The site on this Rid family hydrolase from Maricaulaceae asks a binder to handle several kinds of chemistry at once. A helix presents small and aromatic nonpolar side chains among polar and charged ones, and beside it runs a strand whose backbone is available for hydrogen bonding. A binder has to cover the nonpolar surface without leaving buried polar groups unpaired.

Target sequence: MKEGPHIWVSGTVAVGEDGQPFAPGDMEAQTRRCLEIIEAALKKLGADMRHVRRTRVFVTDMSAEAQAAFARAHSAVFGDCPPASALYGISALAGPDFLVEVEADAYLAADA

Starting nanobody (VHH): QVQLVESGGGLVQAGGSLRLSCAASESLSSNWYMGWFRQAPGPEREFVATINHSGDSIYYRNSVKGRFTISRDNAKNTVYLQMNNMKPEDTAVYYCAAMYFGSGGAREFRFYWGQGTQVTVSS

This is the structural model for those sequences.
Amino acid sequence: MKEGPHIWVSGTVAVGEDGQPFAPGDMEAQTRRCLEIIEAALKKLGADMRHVRRTRVFVTDMSAEAQAAFARAHSAVFGDCPPASALYGISALAGPDFLVEVEADAYLAADA
Amino acid sequence: QVQLVESGGGLVQAGGSLRLSCAASESLSSNWYMGWFRQAPGPEREFVATINHSGDSIYYRNSVKGRFTISRDNAKNTVYLQMNNMKPEDTAVYYCAAMYFGSGGAREFRFYWGQGTQVTVSS
């Protein structure tokens, strides 16, 4: 959804191209997949990941291993354009093979 | 506001070794992971290695396992990457990373980068 310069990307889970959970059990791969889907949505609106200002990340596993796996993927994708981010532990997602869901807020200012 | 300074990059022949160092501007608590990422020409940095505060939780990208070793010296606020048996595909700018997880129920996540150090592996 875009309203003026503001873009809101709904919660995104790691759905493969076949409509099934992508890489079951793999937090790092699923985080990367969520961010790929979000990037595709942003590009349809004329934005990219550098316009993301906030991510909210919902995980069913808050272990140190899972947090580190999330961080490896999230940091790699955003690089030198880090958004404000928070990680939330939840009891369940849309299906048992989904480990992570990502919401993203972006800002695309008019050209200067 | 963590500042990170990398050193030790340069040119190396294929099969050779380099050791990277990254000094943090301040002592980092157990809420912090440190690591190395790299960026070849292209849009994304790729994960290389991470290490937790105690040094007992270490992860490597599959393509560097057995060749690269991450370590840390908490007294010096420094993390190291020993790179052995280097290959031309290891050529990249290497970035030190510090990754913070907050203590609250909604765990704030922040990450910081050094300036990067060029590593070039010639055949």

All the interfaces described here are computer models, and each effect on binding is predicted from them, not measured.

At the start, the binder's framework residues F37, F47 and W113 lie along the target's helix and the loop after it, from R72 to G79. Binder E44 and R45 form salt bridges with target R32 and D80. In CDR3, F101 and F109 meet target F70 and A71, while the backbones of binder R107 and F109 hydrogen-bond to the target strand at L87 and S85. Every mutation below is in the binder and is judged against the working design, the best one up to that point.

## Step 1: Positions 108 and 109

E108->F with F109->S gives a far poorer predicted binder. E108 only grazes the target, whereas the F109 ring lies against target F70, A71, H74 and S85. The variant cannot be placed reliably. Losing that ring is a plausible cause, though the two mutations are not separated.

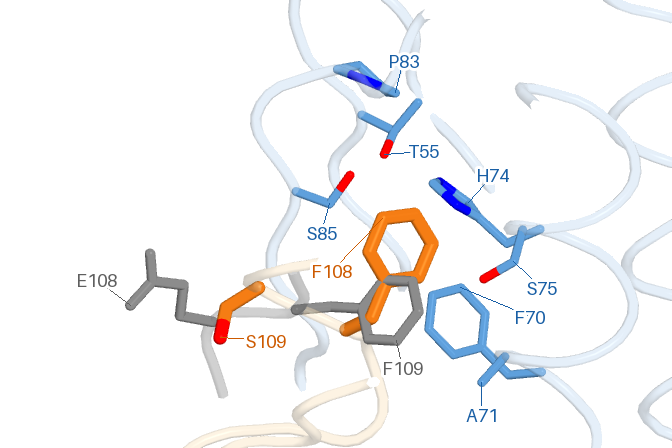
E108->F and F109->S laid onto the earlier pose near target F70, H74 and S85, with old side chains gray, new ones orange and target residues blue. Here and below, any dashes link polar atoms that lie close in one sampled model; only those that persist from model to model count as bonds in the text.

## Step 2: Positions 33 and 111

Y33->K and F111->S together are predicted to diminish binding. In CDR1, lysine still touches target A68, as tyrosine does. Serine, however, hardly reaches target S75 and P82, which the phenylalanine covers. Either that lost coverage or the new charge could be responsible.

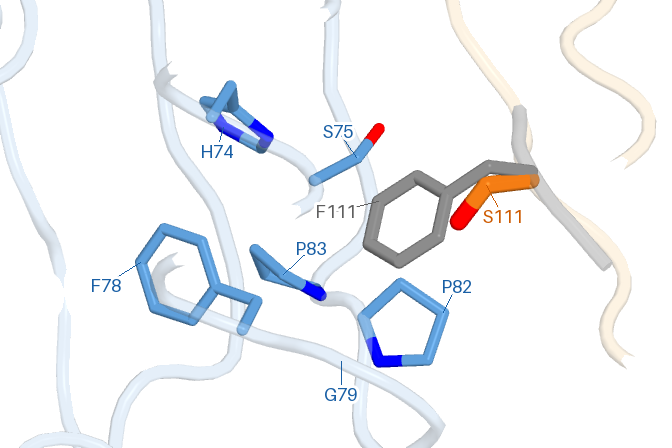
F111->S beside target S75, G79 and P82.

## Step 3: Positions 107 and 109

Combining R107->H with F109->H sharply diminishes predicted binding. In the working design, R107 rests against target M62 and F109 against the helix. Histidine is shorter than arginine and more polar than phenylalanine, so it may suit neither spot, but there is no dependable model of this complex to check.

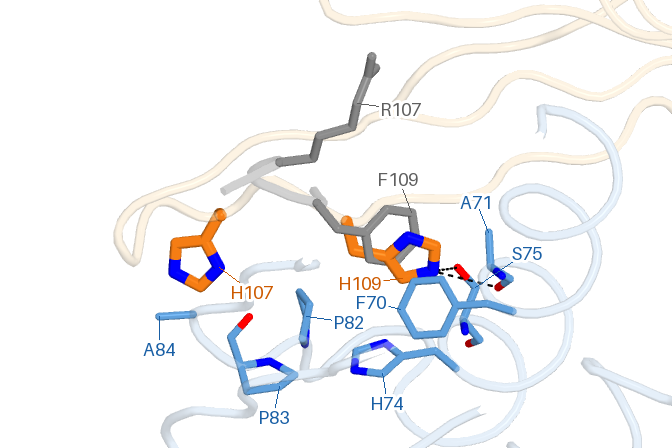
R107->H and F109->H, with target F70, A71, H74 and P82.

## Step 4: Positions 101 and 111

With F101->H and F111->Y, the nanobody is a much poorer predicted binder. Both mutations add polarity to contacting rings, the first at target Q67, F70 and A71, the second at target S75 and P82. Burying those polar groups may be costly, although the variant's placement is too uncertain to tell.

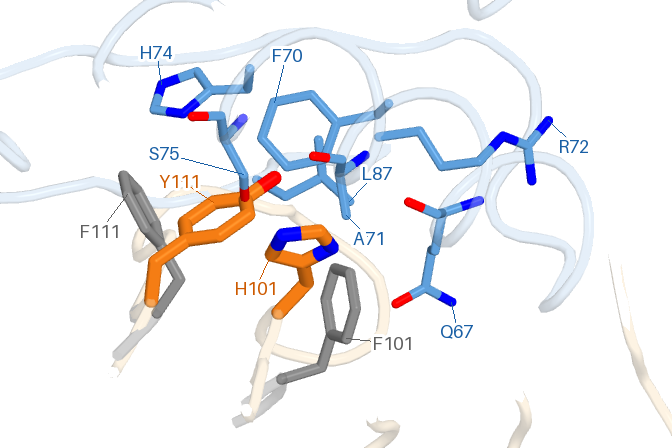
F101->H and F111->Y overlaid on the earlier pose, near target Q67, F70, A71 and S75.

## Step 5: Position 111

F111->V is predicted to boost binding. Valine keeps the contact with target P82 but draws back from S75, and binder F109 loses its contact with target H74. These losses do not explain the gain; perhaps a compact nonpolar group fits more easily beside the proline. V111 joins the working design.

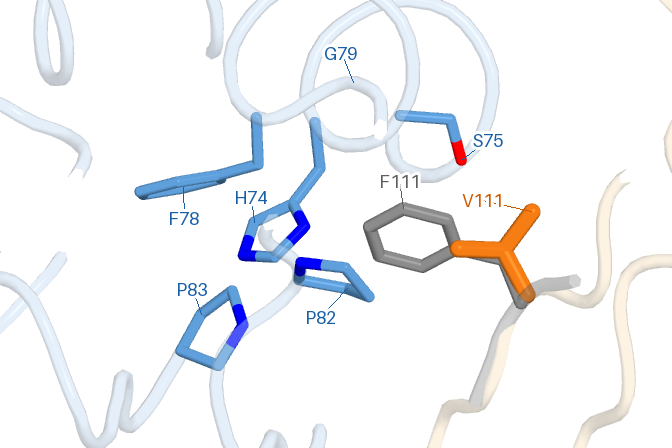
F111->V next to target H74, S75 and P82.

## Step 6: Positions 50 and 111

T50->Q plus V111->Q leaves predicted binding about level. In CDR2, where threonine simply touches target R72, glutamine hydrogen-bonds to it and to the backbone of target A68. Binder Q111 reaches target S75 and P82. The added bonds may only repay the cost of taking flexible polar side chains out of water. Neither mutation is kept.

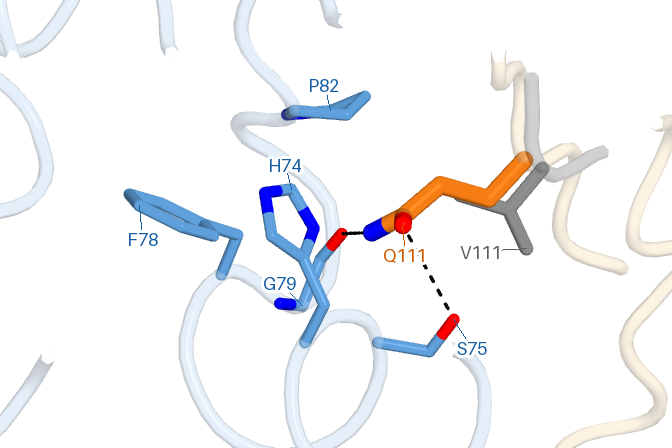
V111->Q among target S75, G79 and P82.

## Step 7: Positions 58 and 107

I58->K and R107->G make little difference to predicted binding. Position 58 has no lasting contact with the target in either form. Glycine gives up the arginine's contacts with target M62 and Q67 but retains the backbone bond to L87. This suggests that the arginine side chain is dispensable, unless the lysine compensates. The working design is unchanged.

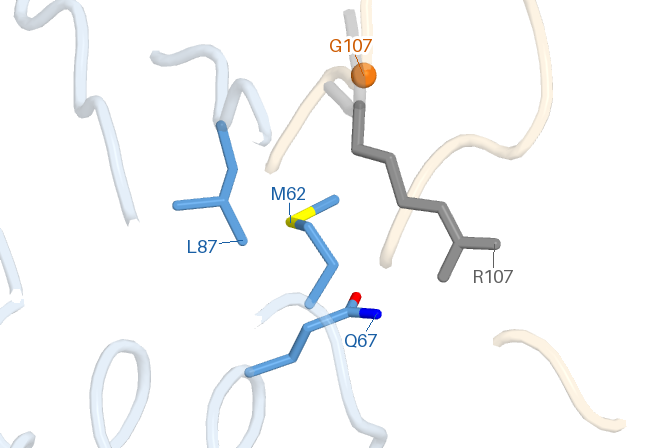
R107->G with target M62, Q67 and L87.

## Step 8: Position 107

R107->F yields a poorer predicted binder. The ring lies against target M62 and L87 and the backbone bond survives, but the hydrogen bond to target Q67 goes. Glycine also lacks that bond and appears tolerated, so the penalty may come from accommodating a rigid, bulky ring.

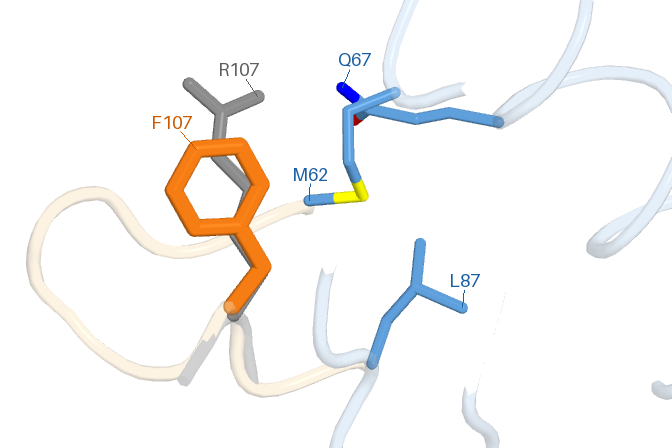
R107->F beside target M62, Q67 and L87.

## Step 9: Positions 106 and 109

A106->V with F109->Y yields a better predicted binder. Tyrosine keeps the ring against target F70 and A71 and the backbone bond to S85, and adds a hydrogen bond to target S75. Valine offers target Y88 more nonpolar surface than alanine does. Nearby, binder F101 now reaches target L87, and binder R107 bonds to the backbone of target M62. The credit cannot be divided, and both mutations are carried forward.

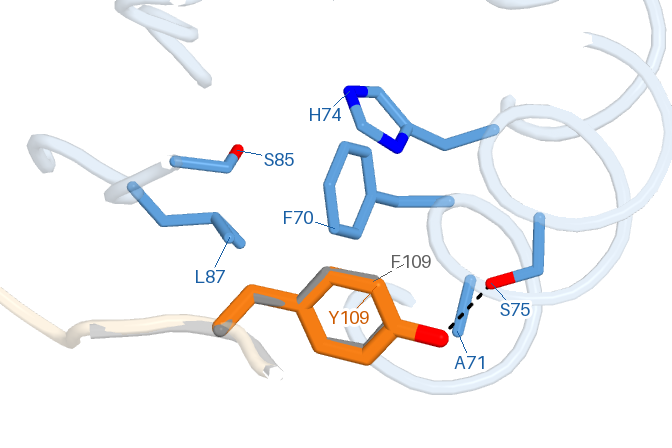
F109->Y among target F70, A71, S75 and S85.

## Step 10: Position 107

Predicted binding falls with R107->N. Asparagine only skims the target strand, losing the arginine's hydrogen bonds to target M62 and Q67 and the backbone pairing with L87. Binder V106 also comes away from target Y88. Unlike glycine, asparagine seems to loosen this whole stretch of CDR3.

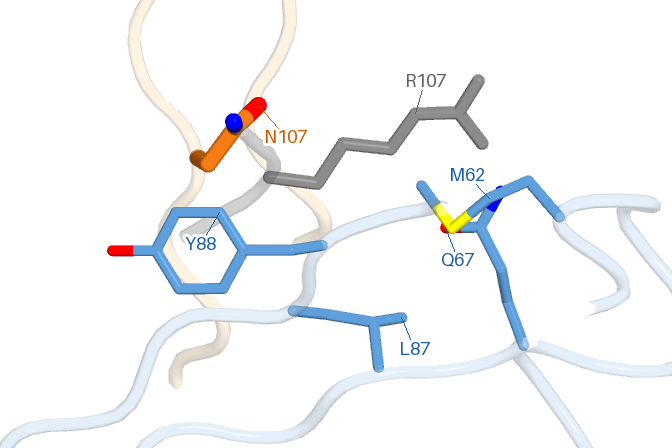
R107->N near target M62, Q67, L87 and Y88.

## Step 11: Position 105

G105->Y has no appreciable effect on predicted binding. Glycine sits at the fringe of the interface, near target M62, L87 and G89, and tyrosine makes equally glancing contact. The position apparently has room for a ring but gives it little to do. The working design keeps glycine.

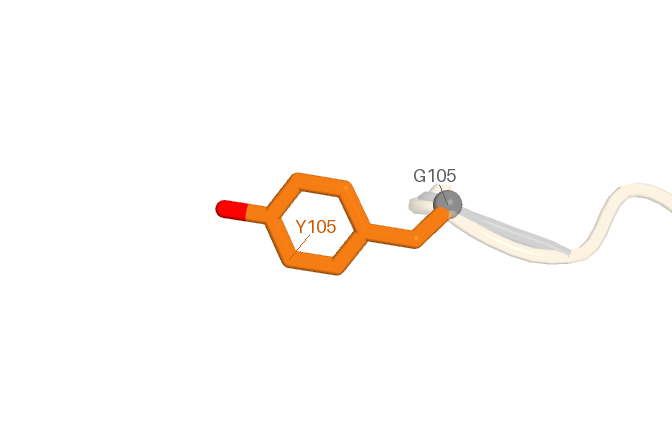
G105->Y, with no target residue close enough to be drawn.

## Step 12: Position 101

F101->L is predicted to diminish binding greatly. Phenylalanine spans target Q67, F70 and A71 on the helix and L87 on the strand, while leucine reaches only Q67. Binder R107 also loses its bond to the backbone of target M62. As a lone mutation, this argues that hydrophobicity is not enough here and that the ring's reach and flat shape matter.

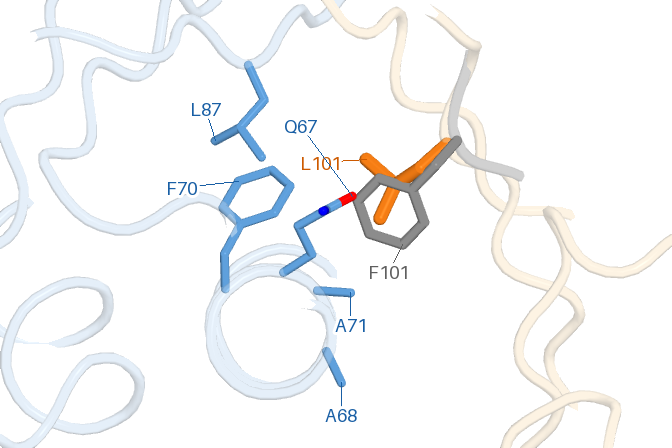
F101->L facing target Q67, F70, A71 and L87.

## Step 13: Positions 101 and 111

Pairing F101->Y with V111->N produces a far poorer predicted binder. No trustworthy arrangement of the complex emerges. Tyrosine would bring a hydroxyl toward target F70 and L87, and asparagine would put an amide where valine meets target S75 and P82. Either could be a polar mismatch.

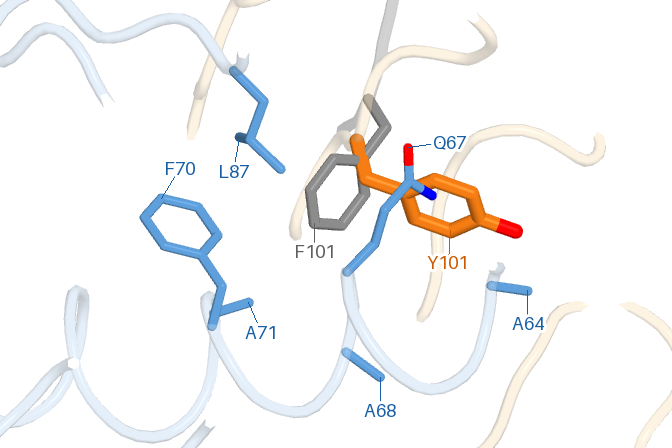
F101->Y superimposed on the earlier pose, near target Q67, F70, A71 and L87.

## Step 14: Positions 50 and 105

T50->D together with G105->Y boosts predicted binding. Aspartate turns a simple contact with target R72 into a salt bridge, while Y105 stays peripheral. Binder Y33 loses a hydrogen bond to the backbone of target A64, and binder R107 lies less closely against target Q67. Since G105->Y alone is neutral in the same background, the charge pair is the likely source of the gain. Both mutations enter the working design.

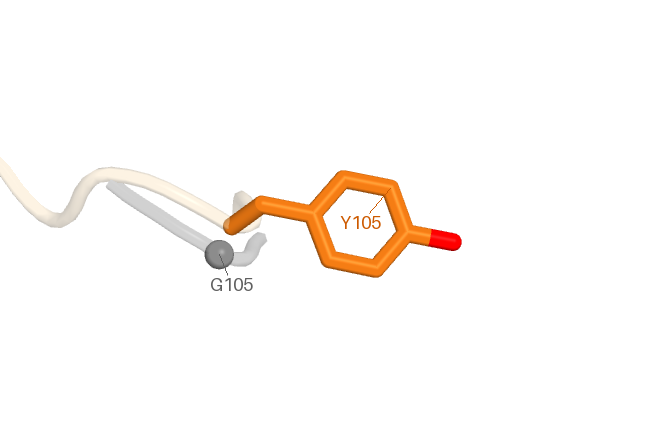
G105->Y, shown without target residues because none lies near enough.

## Step 15: Positions 105 and 109

Y105->V and Y109->L lead to a large drop in predicted binding. Position 105 remains marginal. Leucine keeps the backbone bond to target S85 and touches F70 and H74, but gives up target A71 and the hydrogen bond to S75. Binder F101 and V111 also part from target L87 and P82, respectively. The contacts point to position 109, though it is not tested alone.

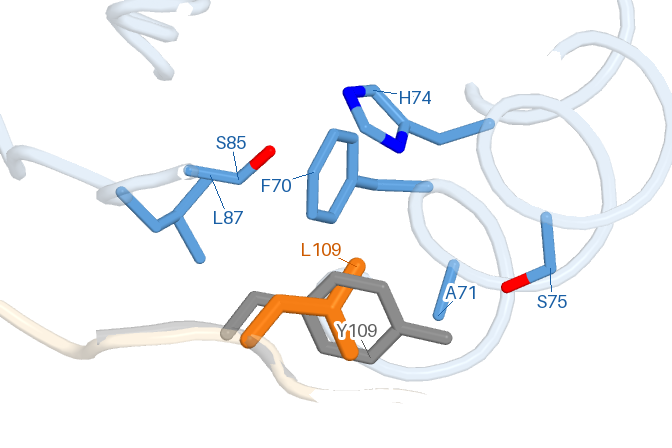
Y109->L among target F70, A71, H74 and S75.

## Step 16: Positions 107 and 111

The variant carrying R107->Y and V111->T is a much poorer predicted binder. Tyrosine lies along target M62, Q67 and L87 but lacks the arginine's hydrogen bonds to M62 and Q67. Threonine bonds to target S75 in place of valine's close fit with S75 and P82, and binder F101 loses target L87. The new polar bond seems not to offset these losses.

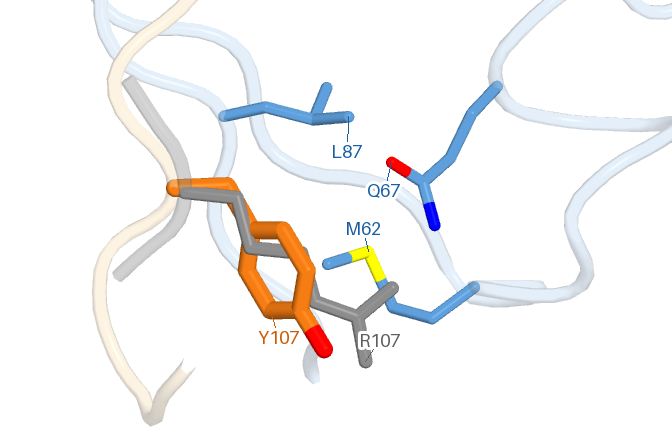
R107->Y alongside target M62, Q67 and L87.

## Step 17: Positions 59 and 107

Y59->F with R107->Y is predicted to diminish binding. Either ring at 59 touches target R72. Here Y107 does hydrogen-bond to target Q67, but the bond to the target M62 backbone is missing, and binder F101 trades target L87 for A68. The decline is milder than in step 16, which hints that V111->T adds to the damage there.

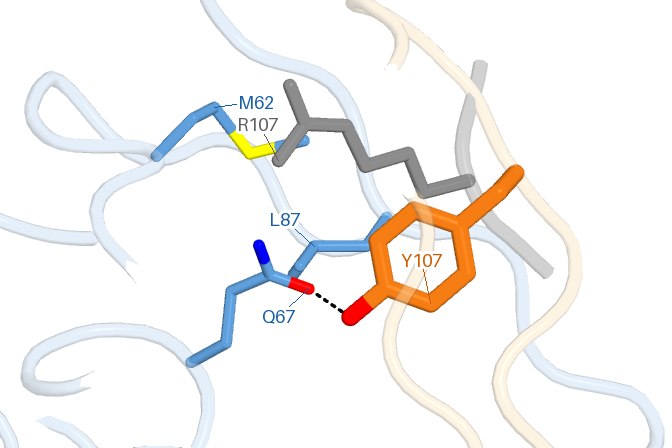
R107->Y in this variant, with target M62, Q67 and L87.

## Step 18: Positions 107 and 109

R107->I and Y109->W make a poorer predicted binder. Both backbone bonds to the strand persist. Tryptophan covers target F70, A71 and H74, and hydrogen-bonds to S85 instead of S75. Isoleucine touches target M62 and L87, but its side chain cannot hydrogen-bond, and binder F101 again loses target L87. The two side chains may rearrange the local fit, and neither can be singled out.

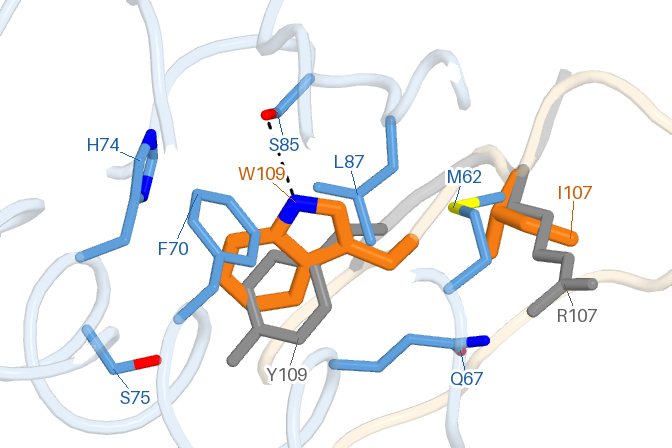
R107->I and Y109->W with target M62, F70, H74, S85 and L87.

## Step 19: Positions 107 and 109

R107->M plus Y109->Q diminishes predicted binding severely. The variant has no reliable modelled position on the target. Methionine cannot reproduce the arginine's hydrogen bonds to target M62 and Q67, and glutamine removes the ring from target F70 and A71. The result resembles the other steps that take a phenyl ring from 109 and supply something smaller.

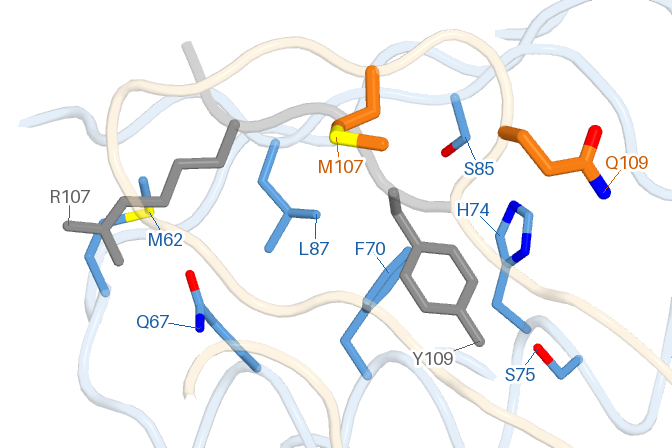
R107->M and Y109->Q placed on the earlier pose, near target M62, Q67, F70 and S75.

## The resulting design

The best design is the one from step 14. It carries T50->D, G105->Y, A106->V, F109->Y and F111->V, and is a far better predicted binder than the starting nanobody, with a confidently modelled interface.

Final sequence: QVQLVESGGGLVQAGGSLRLSCAASESLSSNWYMGWFRQAPGPEREFVADINHSGDSIYYRNSVKGRFTISRDNAKNTVYLQMNNMKPEDTAVYYCAAMYFGSGYVREYRVYWGQGTQVTVSS

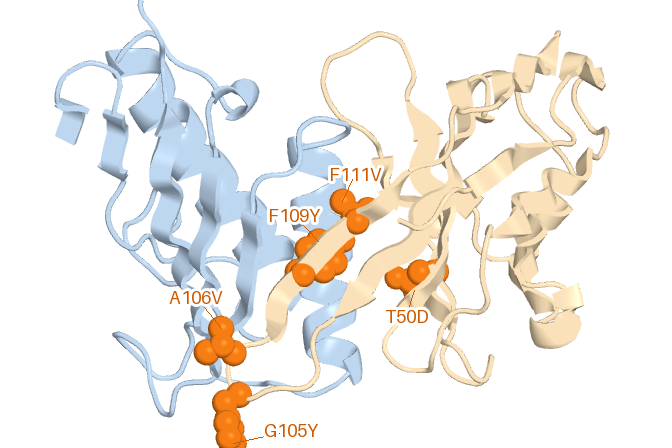
The whole final complex, with the target pale blue, the binder pale orange and the side chains that differ from the start as orange spheres.

## What this target wants

The predictions favor aromatic rings at binder positions 101 and 109, set against target F70 and A71. Phenylalanine is preferred at 101, where it also reaches target L87, and tyrosine at 109, where it bonds to target S75. They also favor a CDR3 backbone paired with target S85 and L87, with arginine at binder 107, although glycine appears tolerated.

Around this core, the predictions favor a compact valine at binder 111 against target P82 and, probably, an acidic side chain at 50 opposite target R72. Valine at 106 is compatible with target Y88, while 105 seems to contribute little. Binder F37, E44, F47 and W113 supply framework contacts, but their importance is untested.

The clearest things to avoid, each predicted to diminish binding on its own, are leucine at 101 and phenylalanine or asparagine at 107. Paired mutations also warn against more polar rings at 101, and against serine, histidine, leucine or glutamine at 109.